Q: The target is an OsmC family peroxiredoxin: MEVNLTRVDQDFHFAAKGASGVEVHMDGSPEIGGHNAGARPMEMLLMGLGGCSAIDIIQILKKQRQQIDTFDIKVTAERTPGEVPSLFKHINVHFVLGGPLDEEKVQKAINLSMDKYCSVAAILFKTATISHTFEVTAGKLGMPGDLV

The starting minibinder is: GRRRRFPFRFRLNGRFNVEFTFEELVELMERVENGEADDEEEDLFYEILMQLDDDEADELYSS

Folding the sequences together gives this model.
Amino acid sequence: MEVNLTRVDQDFHFAAKGASGVEVHMDGSPEIGGHNAGARPMEMLLMGLGGCSAIDIIQILKKQRQQIDTFDIKVTAERTPGEVPSLFKHINVHFVLGGPLDEEKVQKAINLSMDKYCSVAAILFKTATISHTFEVTAGKLGMPGDLV
Amino acid sequence: GRRRRFPFRFRLNGRFNVEFTFEELVELMERVENGEADDEEEDLFYEILMQLDDDEADELYSS
């Protein structure tokens, strides 16, 4: 596995590419002289956690003939105050799945991803606690094109 | 159908090769779906399911 980062300004803005060749942007906060031209490095760890766990959940539910109409994830974290380096202390991953879904299958798929298959979760568990929550919302009747 | 290149061969806990006929997988799946499987059978079923491709999983659920 290889990723390549290129500095694209005179400060902290990097463009990054992995296997897909699709560009992702990182930057620092304005407080340290950054320009908000991309995600913070610590935010990208949380994005990786949400995305990695979602891939597992989608694969499991698809195999069980569960139709996911929508899928949104909110990842929140607390960092260890006053420490250098400041690590994540607590992380919560909240999954919102819309569709004609069996809640027991959704709960099982989330547990399997977070506890067994998600490599990002396994890495972050070494230094943080991770909790997860979910909700199942109405399917296409309330979701496609609706401003919910 | 029944003429696939089976029995299905699976790795359990990364170290064991276990074989299942299609009929045995259907029976296991039905116990899980009906809430009749114990925790060990449920864990076994999901380990198998994650090793099936989408077409194999669809065939299992079409039974």

A: All structures and binding changes here are computed predictions, not lab measurements.

Q: Binder Y46 packs against target I60, Q64, K108 and L112, L49 against target K63 and Q64, and D54 pairs with target K62. Is Y46→E/L49→F/D54→L a help or a hindrance?

A: A large predicted hindrance, with no reliable pose. Glutamate probably suits the greasy patch at target I60 and L112 poorly, though any of the swaps could contribute.

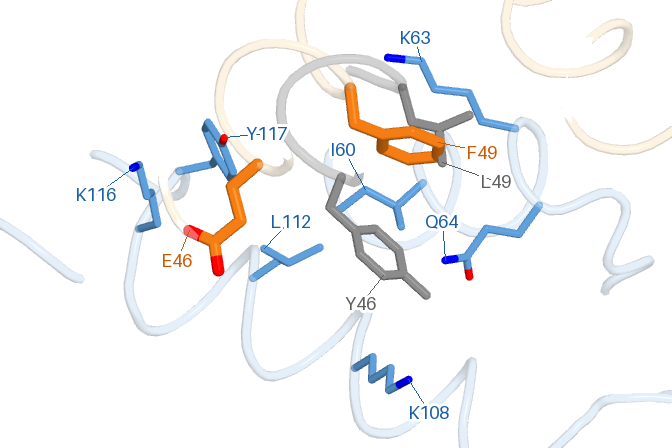
Y46→E/L49→F, with old side chains gray, new ones orange, and target residues including I60, K63 and L112 blue. Each close-up shows one of several predicted models, with close polar atoms joined by dashes; the text goes by what most predictions agree on, which may be fewer bonds.

Q: Binder E33 forms a salt bridge with target K105. Would E33→M/L49→I/D54→E mature affinity?

A: No, predicted affinity erodes sharply, and placement is uncertain. Methionine cannot keep that bridge, and isoleucine's branching may suit the helix less.

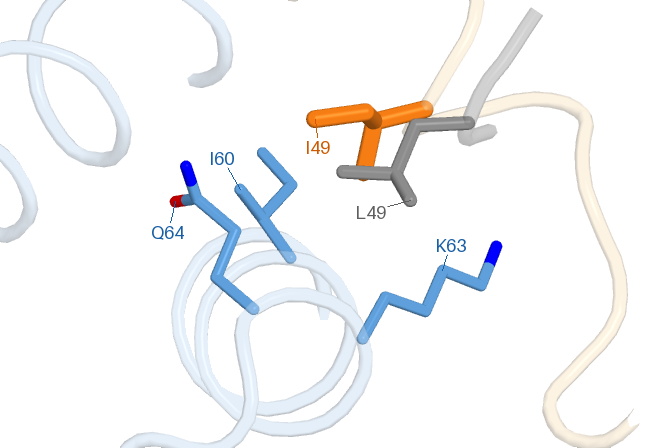
L49→I beside target I60, K63 and Q64.

Q: Binder M50 rests on target I60 and Y117, and Y61 on target K63, Q64 and R65. Does Y46→Q/M50→K/Y61→F sacrifice binding strength?

A: Yes, a great deal in the prediction, and no clear pose emerges. Polar replacements at 46 and 50 plausibly weaken hydrophobic packing.

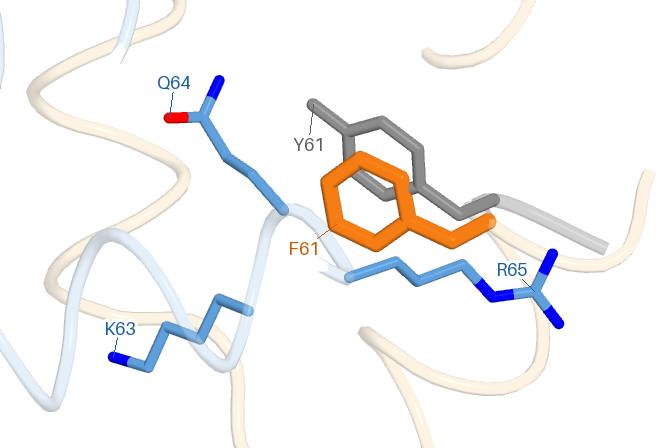
Y61→F, laid onto the parent's pose, with target K63, Q64 and R65.

Q: Binder E42 pairs with target K108, which binder D43 only grazes. Your verdict on E42→R/D43→N/Y46→I?

A: A predicted hindrance. The contacts are uncertain, but arginine may repel that lysine, and isoleucine offers less surface than a ring.

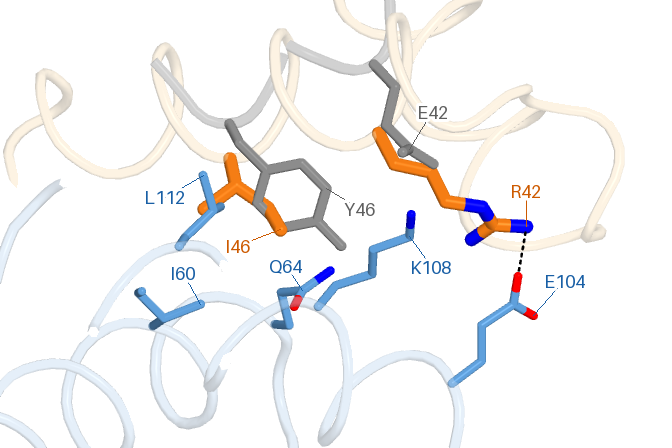
Y46→I/E42→R near target I60, K108 and L112.

Q: Binder E47 brushes target K116 and Y117. Would E47→Y/L49→K/Y61→H count as affinity-maturing?

A: No, modelled affinity falls steeply, leaving no dependable pose. A lysine at 49 may be unwelcome beside target K63.

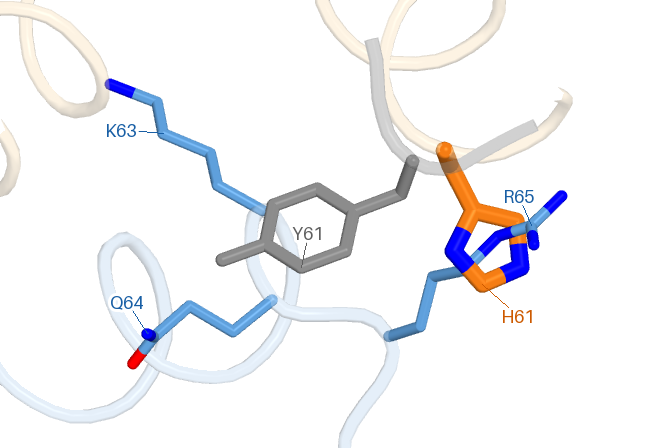
Y61→H, overlaid on the parent's pose, with target K63, Q64 and R65.

Q: Does D43→L/L49→I/Y61→W, changing both neighbors of target K63 and Q64 again, cost strength?

A: Yes, predicted strength drops. The swaps at 49 and 61 keep their chemical character, so shape may matter, but the pose is too doubtful to tell.

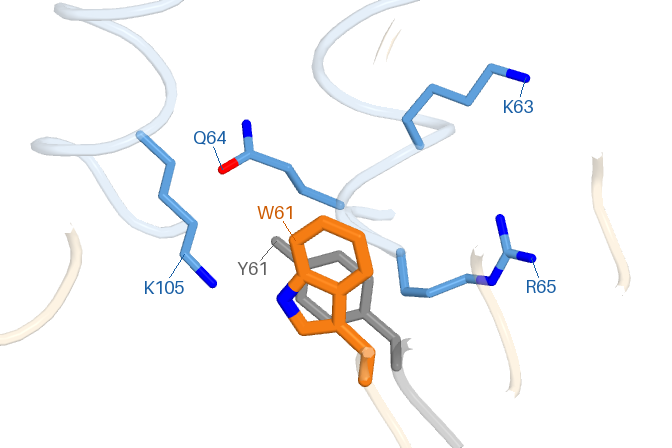
Y61→W near target K63, Q64, R65 and K105.

Q: Binder R5 has no steady contact, Y46 hydrogen-bonds to target Q64, and D54 bridges to target K62. Does R5→G/Y46→F/D54→F help or hinder?

A: It is a large predicted help, and this mutant becomes the parent. Binder F46 keeps its packing without the hydrogen bond, F54 lies against target Q59, K62 and K63, and G5 has no regular partner. The ring at 54 may profit from the lysines' hydrocarbon stems, although no swap can be credited alone.

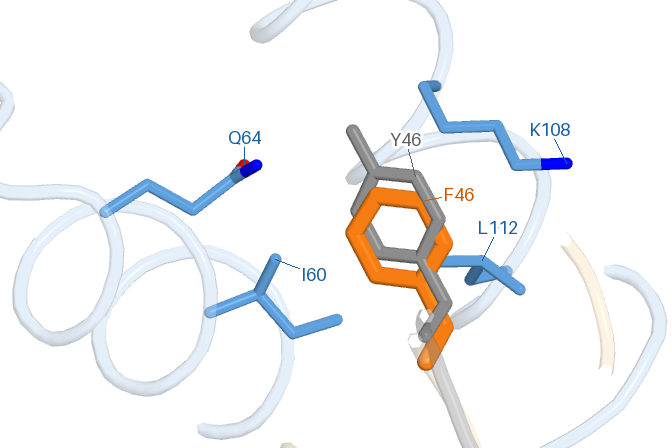
Y46→F among target I60, Q64, K108 and L112.

Q: Binder L52 makes a backbone hydrogen bond with target K63. Would D43→E/L49→F/L52→K mature affinity?

A: No, computed affinity falls far below the new parent's, with no settled pose. Extra bulk and positive charge may disturb the backbone bonds around target K63.

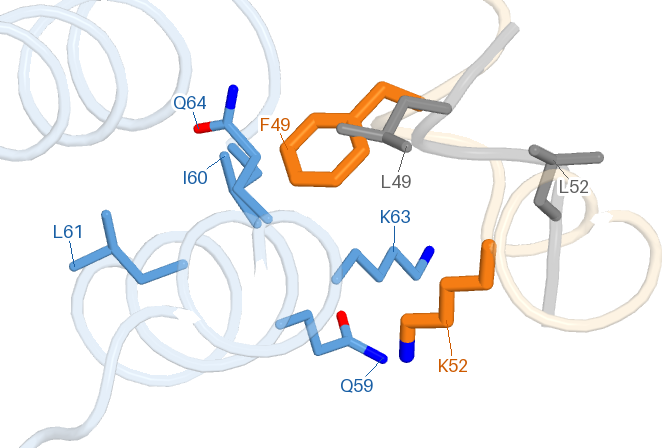
L49→F/L52→K, laid onto the parent's pose, near target I60, K63 and Q64.

Q: E33→R/M50→F/F54→Y alters the partners of target K105, I60 and K62, respectively. Is strength sacrificed?

A: Yes, heavily, by prediction. Binder R33 loses the salt bridge, F50 additionally reaches target D56 and L112, and Y54 keeps the same partners. Binder F46 trades target L112 for K105, D58 loses a backbone bond with target R65, and Y61 leaves target K63. Charge reversal and crowding between the rings at 46 and 50 are both plausible causes.

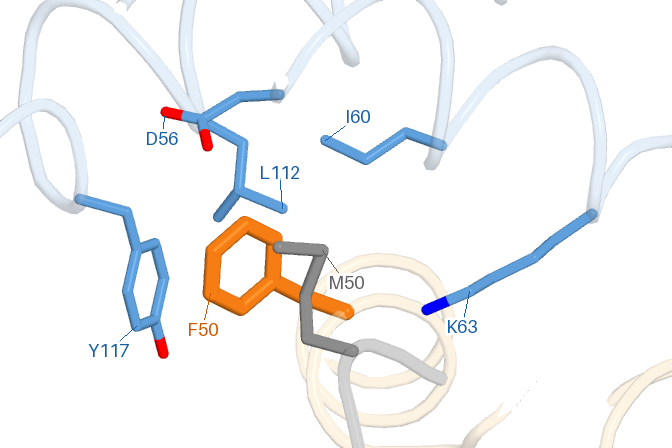
M50→F among target D56, I60, L112 and Y117.

Q: What is your verdict on E33→Y/E47→D/Y61→G, at positions facing target K105, K116 and R65?

A: A major predicted hindrance, without a trustworthy pose. Glycine removes a packing ring and may loosen the helix, while position 33 loses its charge.

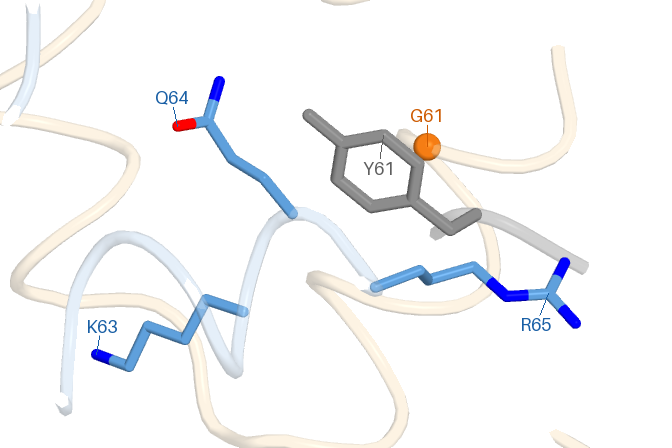
Y61→G beside target K63, Q64 and R65.

Q: Is E47→N/L49→K/Y61→T, near target K116, K63 and R65, affinity-maturing?

A: No, expected affinity erodes badly, and the contacts are unresolved. Again, lysine at 49 and the loss of tyrosine at 61 are both suspects.

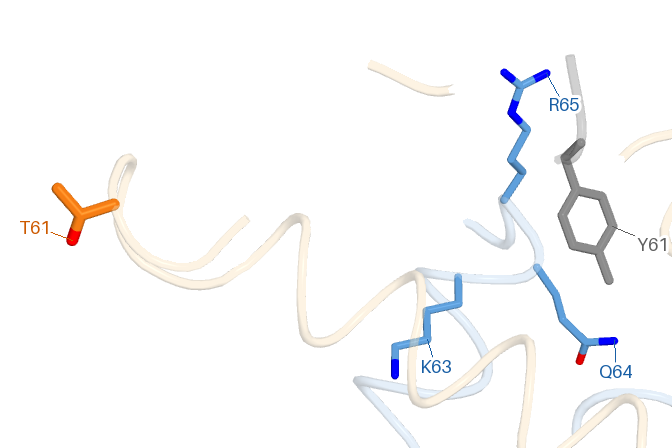
Y61→T, overlaid on the parent's pose, with target K63, Q64 and R65.

Q: Does E33→G/D43→L/M50→Q, opposite target K105, K108 and I60, give up strength?

A: Yes, modelled strength falls greatly, and the binder cannot be placed reliably. Losing a salt bridge and putting an amide against a hydrophobic patch could both hurt.

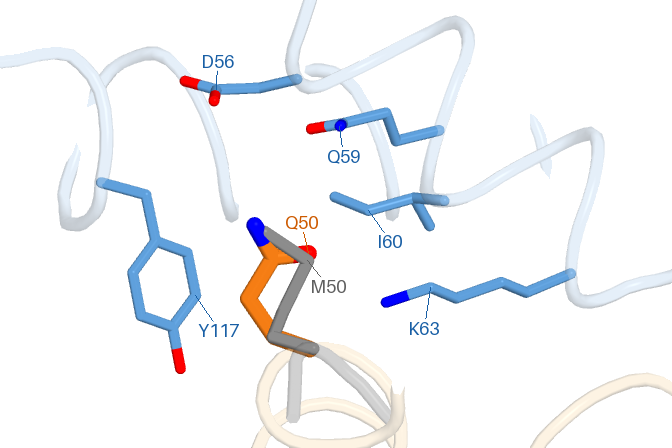
M50→Q near target I60, K63 and Y117.

Q: Binder E42 pairs with target K108, while F46 and F54 cover target I60 and K62. Is E42→N/F46→E/F54→L a help, a hindrance, or neither?

A: A severe predicted hindrance, with no convincing pose. Removing both rings and a charge pair probably strips away too much of the interface.

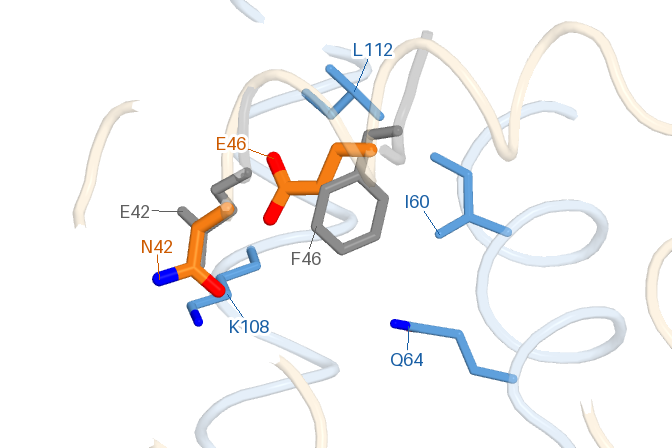
F46→E/E42→N near target I60, Q64, K108 and L112.

Q: Would E33→K/L52→Q/Y61→F, changing partners of target K105, K63 and Q64, mature affinity?

A: No, predicted affinity is far lower. The geometry is uncertain, but lysine may repel target K105, and phenylalanine lacks tyrosine's hydrogen-bonding hydroxyl.

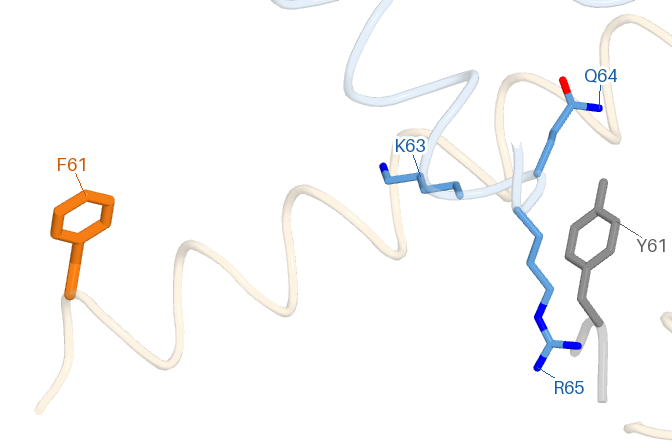
Y61→F, laid onto the parent's pose, beside target K63, Q64 and R65.

Q: Binder G1 and R31 have no steady contacts, and E47 only skims target K116 and Y117. Does G1→N/R31→K/E47→D sacrifice strength?

A: No, predicted strength improves, making this the parent. Binder D47 forms a salt bridge with target K116, plus backbone and side-chain hydrogen bonds with target Y117. Binder F46 gains a backbone bond with that tyrosine, while L49 slips off target Q64. Binder N1 and K31 remain unengaged, so the shorter acid may simply fit better. It also appeared in the losing mutant with E33→Y/Y61→G, where those swaps may have outweighed it.

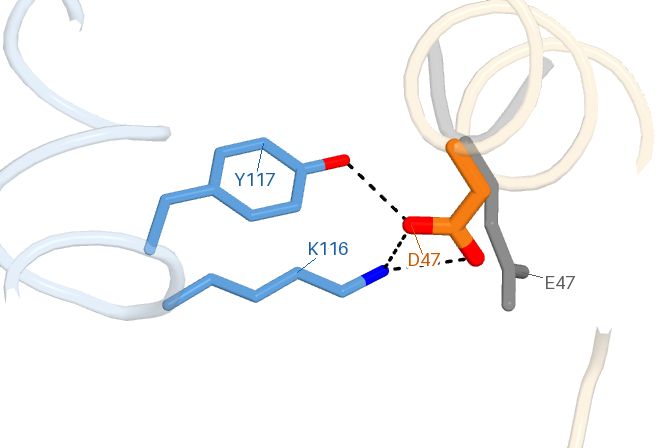
E47→D beside target K116 and Y117.

Q: Binder S62 hydrogen-bonds to target R65, while binder D53 and S63 lack regular partners. Your verdict on D53→S/S62→D/S63→A?

A: A predicted help, and the swaps are kept. Binder D62 forms a salt bridge with target R65, S53 grazes target K63, and A63 makes no steady contact. The new charge pair is the likeliest reason, though it is not tested alone.

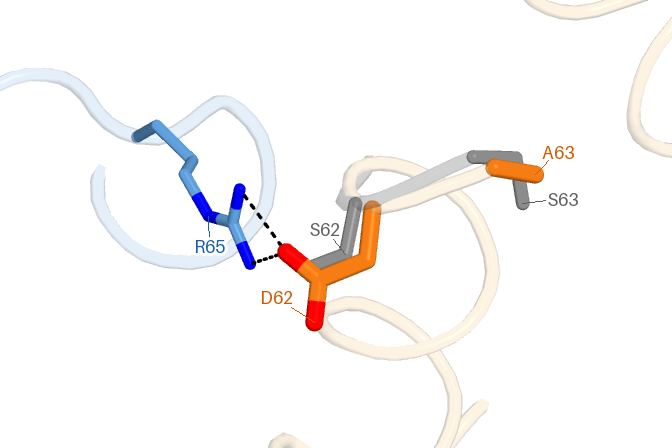
S62→D/S63→A with target R65.

Q: Which design comes out best?

A: That last mutant, predicted to bind far better than the start. It carries R5→G/Y46→F/D54→F, G1→N/R31→K/E47→D and D53→S/S62→D/S63→A: NRRRGFPFRFRLNGRFNVEFTFEELVELMEKVENGEADDEEEDLFFDILMQLSFDEADELYDA

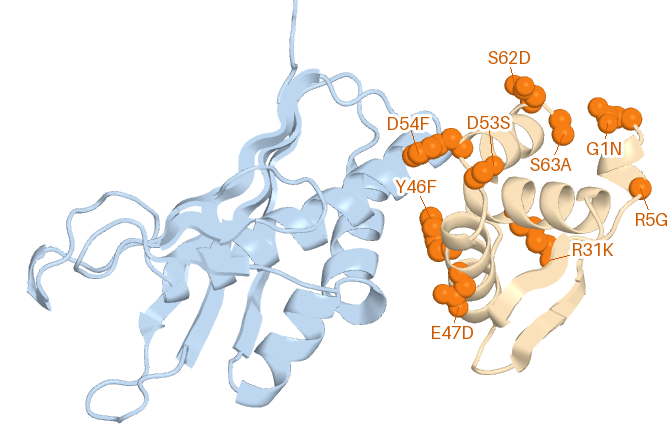
The whole final complex, with the target pale blue, the binder pale orange, and side chains that differ from the start as orange spheres.

Q: What does this target want from a binder?

A: The predictions favor a hydrophobic center edged with acids. Binder F46 and M50 cover the patch at target I60, L112 and Y117. Binder F54 lays a ring along target Q59, K62 and K63, and Y61 does so along target Q64 and R65. Binder L49 and L52 hold target K63 through backbone hydrogen bonds. Around these, binder E33, E42 and D47 pair with target K105, K108 and K116, respectively, and binder D58 and D62 share target R65.

The predictions disfavor mutants with polar residues at binder 46 or 50, positive charges facing the target's lysines, or replacements for binder E33, L49 or Y61. Since the swaps always come in groups, each preference for a single position remains an inference.